# Minibinder variants against an OsmC family protein

Target, an OsmC family protein: MTGTFGGALEARQIAAGEGRLVSEAVGEIEKEDNVLVVRRIHVTYWLRLPREQRPVAERVHGFHARFCPVYRTISGSVEITTSLEMEDLE

Starting binder, 63 residues: SNPSSLRITVRVRLTLEDGGATIEVSASAESDEDDDEVEEYVERAKRIAAPLLRALLLDGFPQ

Co-folded model of the target and the binder:
Amino acid sequence: MTGTFGGALEARQIAAGEGRLVSEAVGEIEKEDNVLVVRRIHVTYWLRLPREQRPVAERVHGFHARFCPVYRTISGSVEITTSLEMEDLE
Amino acid sequence: SNPSSLRITVRVRLTLEDGGATIEVSASAESDEDDDEVEEYVERAKRIAAPLLRALLLDGFPQ
């Protein structure tokens, strides 16, 4: 997901490297029939960018998951949510 | 059967760098049960979930 998001940002002239884009996946694991399973994943993004580019980054955030092969593969069985936190580039 | 009172959270953090990514992994648990077995379940959950979370986050990077 992060590579897909970062690539889509770069294609729209929003630099994502050099620590500008950070992601964190938090998985909730439950025990089902003595098997540990991942039930929910939340991905939080932190992005440093010029303020003027925030609407573009929000738009990319809104569509990027659909283009992630792993997201598409598992989202029918694992609940996956995402959030985007933006910070002005200095 | 019934849901466990044990909840385990696994975290994978990824920072985009030039030419790659830096990855950090951690795990923690919340339980109403005796704590002496929780650490084993936490380590097992980390081994199972961390590769999945990494694969999810890394998708779209060149290998």

The binder's first strand, from Ile8 to Leu16, paired with the target strand running from Leu21 to Ile29. A binder helix covered the adjoining hydrophobic surface, including target Ile29, Val38, Ile41 and Val70, and the binder's tail met the target's N-terminus. Residues below belong to the binder unless marked as the target's.

All structures were computed, and binding changes are a model's assessment of each interface, not measurements.

## 1. Arginine 13 to methionine, alanine 49 to methionine

This variant was predicted to impair binding relative to the start. Met13 rested against target Glu24 instead of Val22, and Met49 reached target Val38 as well as Ile29. Neighbouring Ile48 lost target Leu36, suggesting that added bulk shifted the helix.

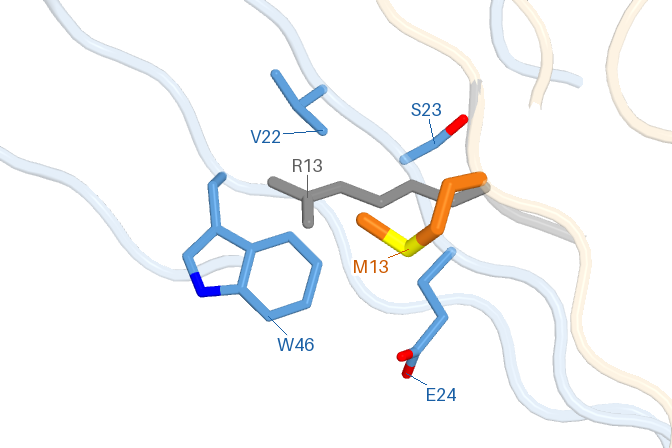
Arginine 13 (old side chain, gray) to methionine (new, orange), with target Val22, Ser23, Glu24 and Trp46 in blue. In every panel, a dashed line is a polar contact in that particular model; the text goes by what most predictions agree on, which may be fewer bonds.

## 2. Arginine 11 to lysine, tyrosine 41 to aspartate, phenylalanine 61 to proline

Predicted binding was essentially unchanged. Lys11 preserved contact with target Glu24 and Val26, and Asp41 exchanged a hydrogen bond to target Lys31 for a salt bridge. Pro61 gave up packing against target Thr2 and Gly3. These effects may have been small or offsetting.

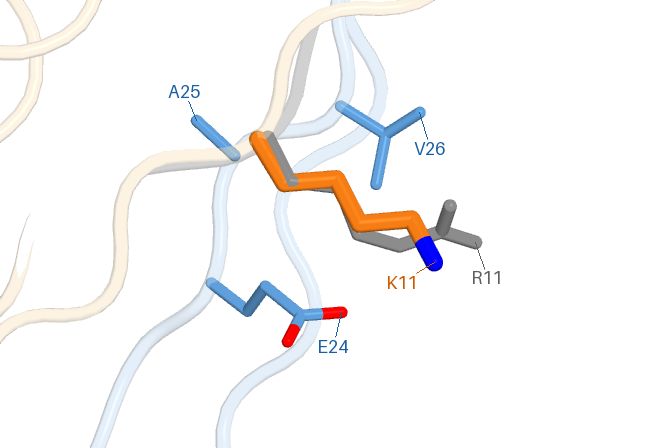
Arginine 11 to lysine, beside target Glu24, Ala25 and Val26.

## 3. Arginine 7 to alanine, tyrosine 41 to alanine

The pair made little difference to predicted binding. Arg7 had no stable contact to lose, while Ala41 could not hydrogen-bond to target Lys31. That bond therefore appeared dispensable.

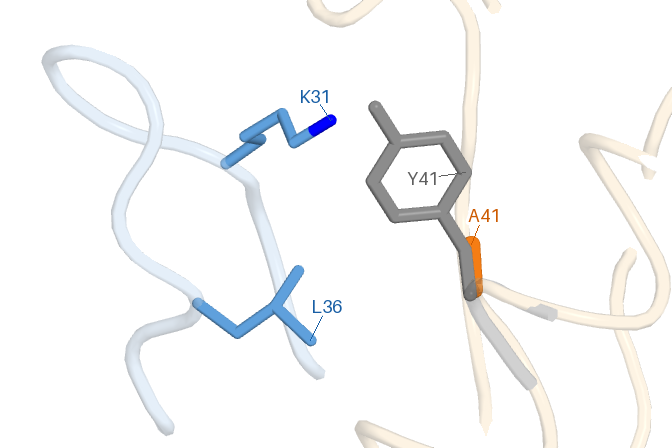
Tyrosine 41 to alanine, near target Lys31 and Leu36.

## 4. Glutamate 17 to lysine, leucine 57 to serine

These replacements were predicted to impair binding, and the start remained the current lead. Position 17 stayed peripheral. Ser57 lost leucine's packing against target Ala25 and Val43 and a backbone hydrogen bond with target Met1. A small polar side chain probably left this hydrophobic patch underfilled.

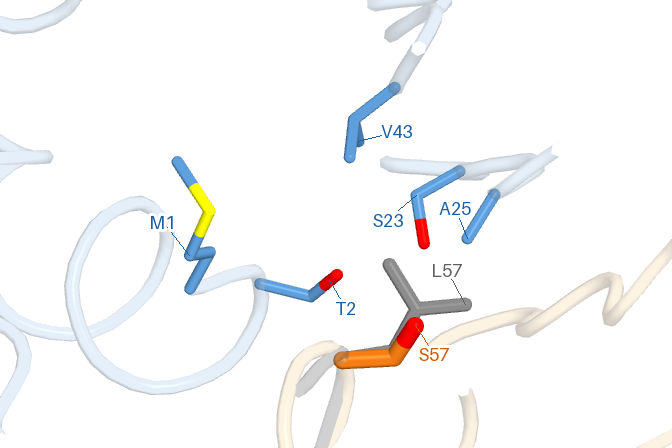
Leucine 57 to serine, among target Met1, Thr2, Ala25 and Val43.

## 5. Aspartate 36 to glutamate, phenylalanine 61 to isoleucine

This variant was predicted to improve binding and became the current lead. Position 36 stayed off the interface, while Ile61 kept contact with target Gly3 but not Thr2. The contacts did not explain the gain.

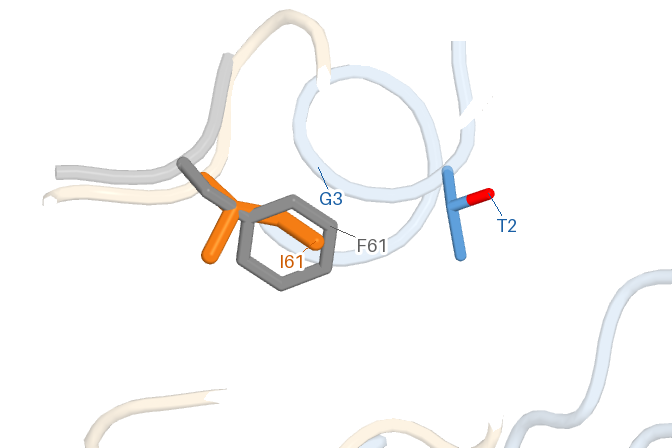
Phenylalanine 61 to isoleucine, beside target Thr2 and Gly3.

## 6. Valine 12 to isoleucine, arginine 54 to methionine, isoleucine 61 to proline

The combination was predicted to impair binding severely. Ile12 retained backbone pairing with target Ala25, and position 54 remained out of contact. Pro61 only grazed target Gly3, Asp59 lost its backbone bond to that residue, and Arg13 lost a salt bridge with target Glu24. Since variant 2 had tolerated Pro61, proline alone might not explain so large a drop.

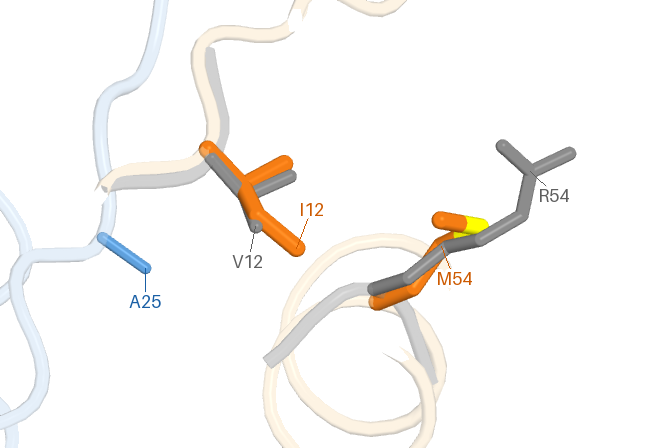
Valine 12 to isoleucine and arginine 54 to methionine, with target Ala25.

## 7. Isoleucine 8 to histidine, glutamate 17 to proline

Predicted binding was greatly impaired. His8 lost the backbone hydrogen bond with target Ile29, and Thr9, Arg13 and Leu16 each lost packing. Proline lacks an amide hydrogen and fits strands poorly, so the pairing may have loosened from both ends.

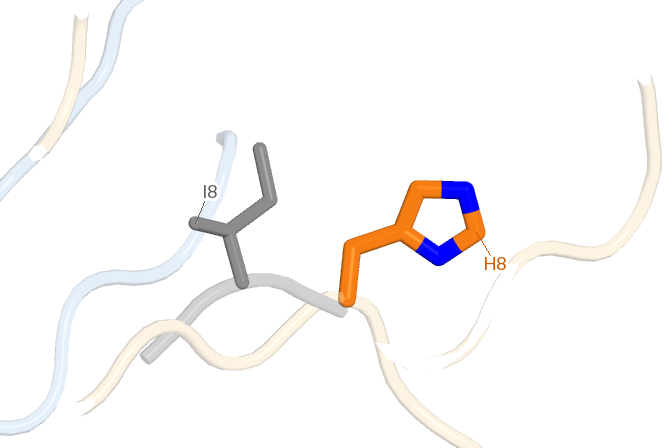
Isoleucine 8 to histidine, with the old binder overlaid on the new pose.

## 8. Isoleucine 8 to lysine, arginine 13 to glycine, alanine 49 to leucine

Together these were predicted to impair binding sharply. Lys8 kept its backbone bond with target Ile29, but Gly13 lost the packing and salt bridge at target Glu24, along with contact with target Val22. Leu49 spread across target Gly27, Ile29 and Val38, while Val10 lost target Ile29. Crowding and a more flexible strand were both plausible causes.

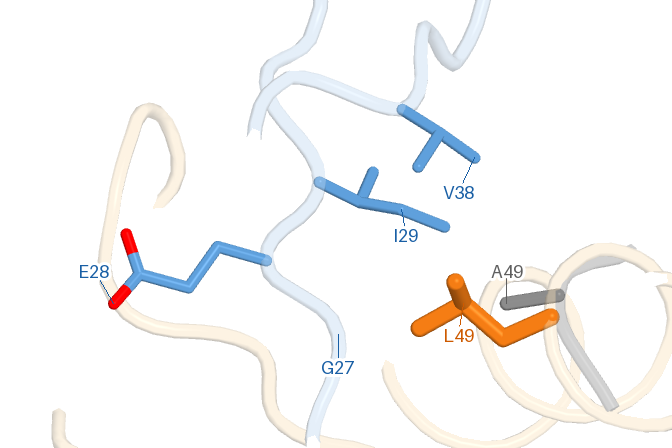
Alanine 49 to leucine, near target Gly27, Glu28, Ile29 and Val38.

## 9. Arginine 7 to lysine, glutamate 17 to histidine

Predicted binding held about level, leaving the current lead in place. Position 7 stayed clear of the interface, and His17, like glutamate, only brushed the target's Gly17 to Gly19 loop.

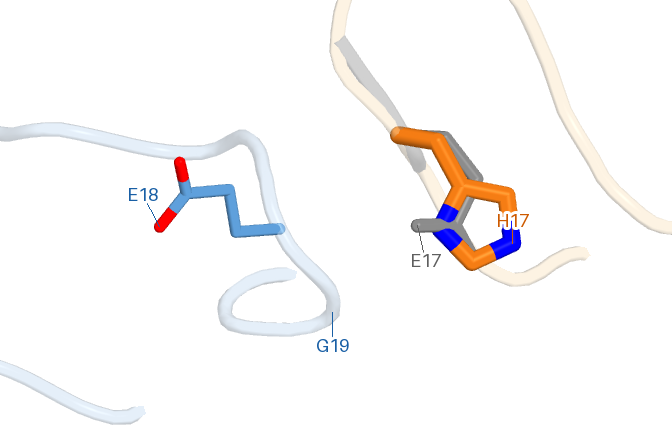
Glutamate 17 to histidine, beside target Glu18 and Gly19.

## 10. Serine 5 to tyrosine, valine 10 to isoleucine, alanine 50 to valine

This set was predicted to improve binding, and all three replacements were carried forward. Ile10 kept valine's backbone bond with target Gly27 and packing against target Ile29, perhaps filling the space better. Positions 5 and 50 made no lasting target contact, though indirect contributions remained possible.

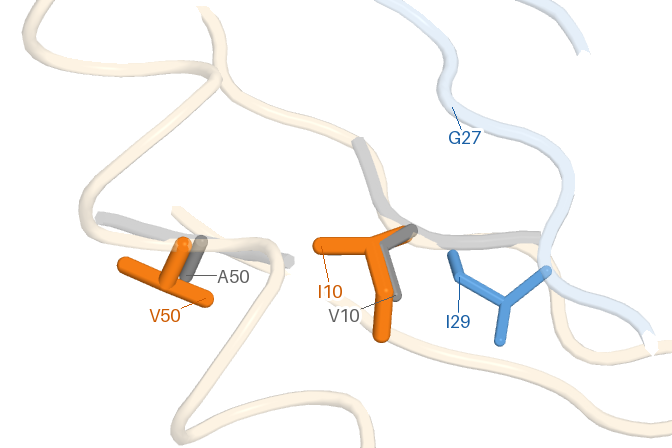
Valine 10 to isoleucine and alanine 50 to valine, with target Gly27 and Ile29.

## 11. Glutamate 33 to alanine, lysine 46 to glutamate

Binding was predicted to improve, making this the current lead. Neither position engaged the target before or after. Arg44 gained packing against target Leu36, hinting at an indirect adjustment of the helix.

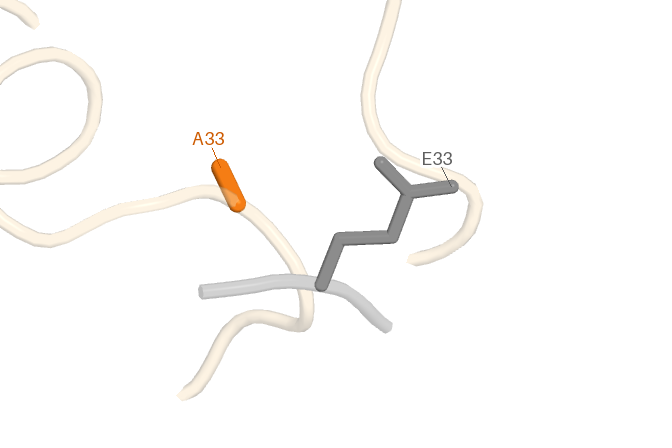
Glutamate 33 to alanine, with no target residue close enough to draw.

## 12. Arginine 11 to glycine, alanine 55 to leucine, aspartate 59 to glutamine

This variant was predicted to impair binding. Gly11 lost packing against target Val26. Leu55 pressed against target Val70, while Leu52 lost target Ile74. Gln59 formed a backbone bond with target Thr4 but gave up aspartate's hydrogen bonds to target Met1, Gly3 and Val70. Any of these losses could have mattered.

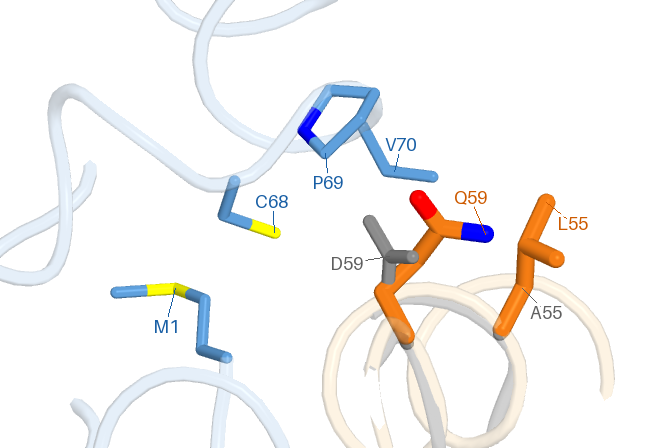
Aspartate 59 to glutamine and alanine 55 to leucine, near target Met1, Cys68, Pro69 and Val70.

## 13. Arginine 11 to leucine, leucine 14 to valine, glutamate 17 to aspartate

The prediction was for impaired binding. Leu11 touched target Glu24 as well as Val26, and position 17 remained marginal. Val14 kept backbone pairing with target Ser23 but no longer reached target Thr2, making its shorter side chain a possible cause.

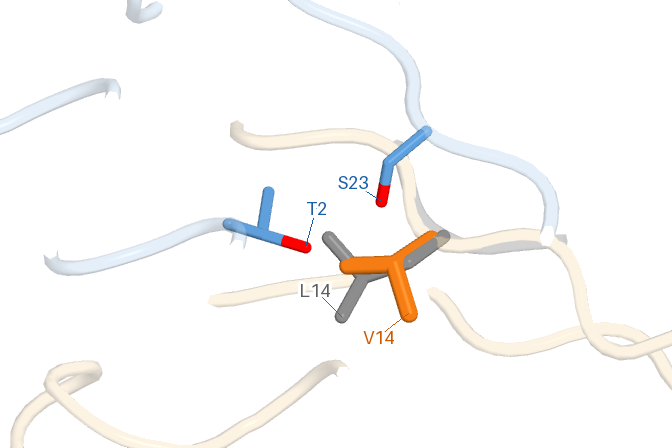
Leucine 14 to valine, beside target Thr2 and Ser23.

## 14. Isoleucine 8 to tryptophan, alanine 55 to valine

The pair was predicted to impair binding greatly. Trp8 kept the contacts with target Ile29 and reached target Leu36, which Tyr41 and Arg44 both lost. Val55 added packing against target Val70. Either larger side chain may have wedged the helix out of position.

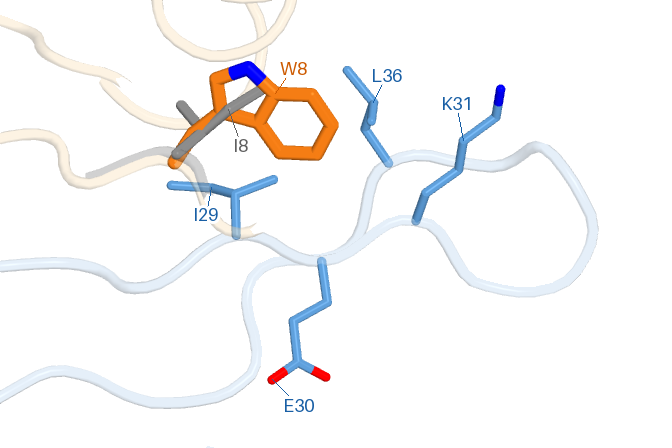
Isoleucine 8 to tryptophan, among target Ile29, Glu30, Lys31 and Leu36.

## 15. Isoleucine 8 to arginine, leucine 16 to glycine, leucine 56 to arginine

Predicted binding was severely impaired, and the binder could not be placed reliably. Previously, Ile8 had contacted target Ile29, Leu16 had covered target Ala16 and Leu21, and Leu56 had nestled among target Met1, Ile41, Val70 and Tyr71. Burying a charge in that pocket would probably be costly, but the three effects could not be separated.

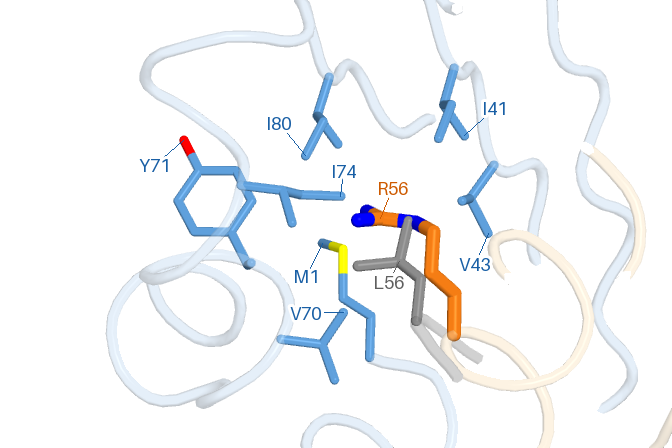
Leucine 56 to arginine, with target Met1, Ile41, Val70 and Tyr71 among the residues drawn.

## 16. Aspartate 34 to proline, glutamate 39 to arginine

No appreciable change in binding was predicted, and the current lead stood. Both positions lacked consistent target contacts before and after.

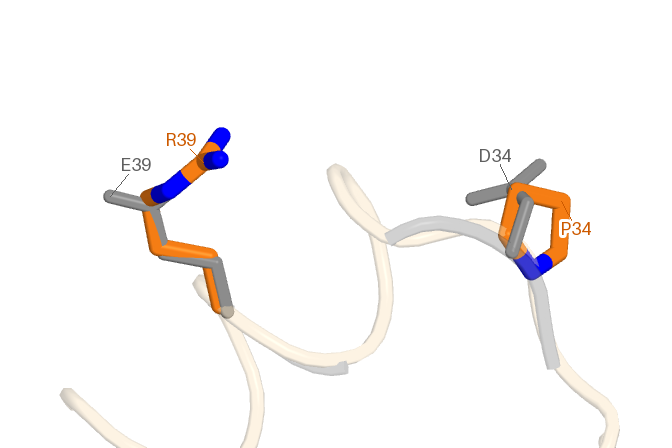
Aspartate 34 to proline and glutamate 39 to arginine, with no target residue near enough to show.

## Final design and what the predictions favor

Variant 11 was the best overall, with predicted binding far better than the start. It carried Tyr5, Ile10, Ala33, Glu36, Glu46, Val50 and Ile61.

Final sequence: SNPSYLRITIRVRLTLEDGGATIEVSASAESDADDEEVEEYVERAERIAVPLLRALLLDGIPQ

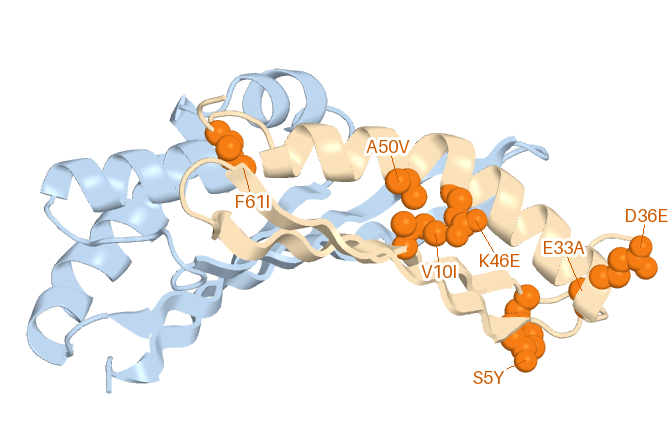
The final complex, with the target pale blue, the binder pale orange and side chains that differ from the start as orange spheres.

Replacements always came in groups, so individual preferences are inferences. The predictions favor a strand whose positions 8, 10, 12, 14 and 16 pair with the target backbone and carry aliphatic side chains: isoleucine at 8 and 10, valine at 12, and leucine at 14 and 16. On its other face, they favor long, basic residues at 11 and 13, near target Glu24.

Along the helix, leucines 52, 53, 56 and 57 cover the hydrophobic surface, with alanine preferred at 49 and 55. In the tail, Asp59 supplies hydrogen bonds and Ile61 rests against target Gly3. Positions 7, 34, 39 and 41 appear tolerant.

The predictions argue against glycine or proline in the pairing strand, aromatic or charged residues at 8, polar residues at 56 or 57, and extra bulk at 49 or 55, even when it adds contacts.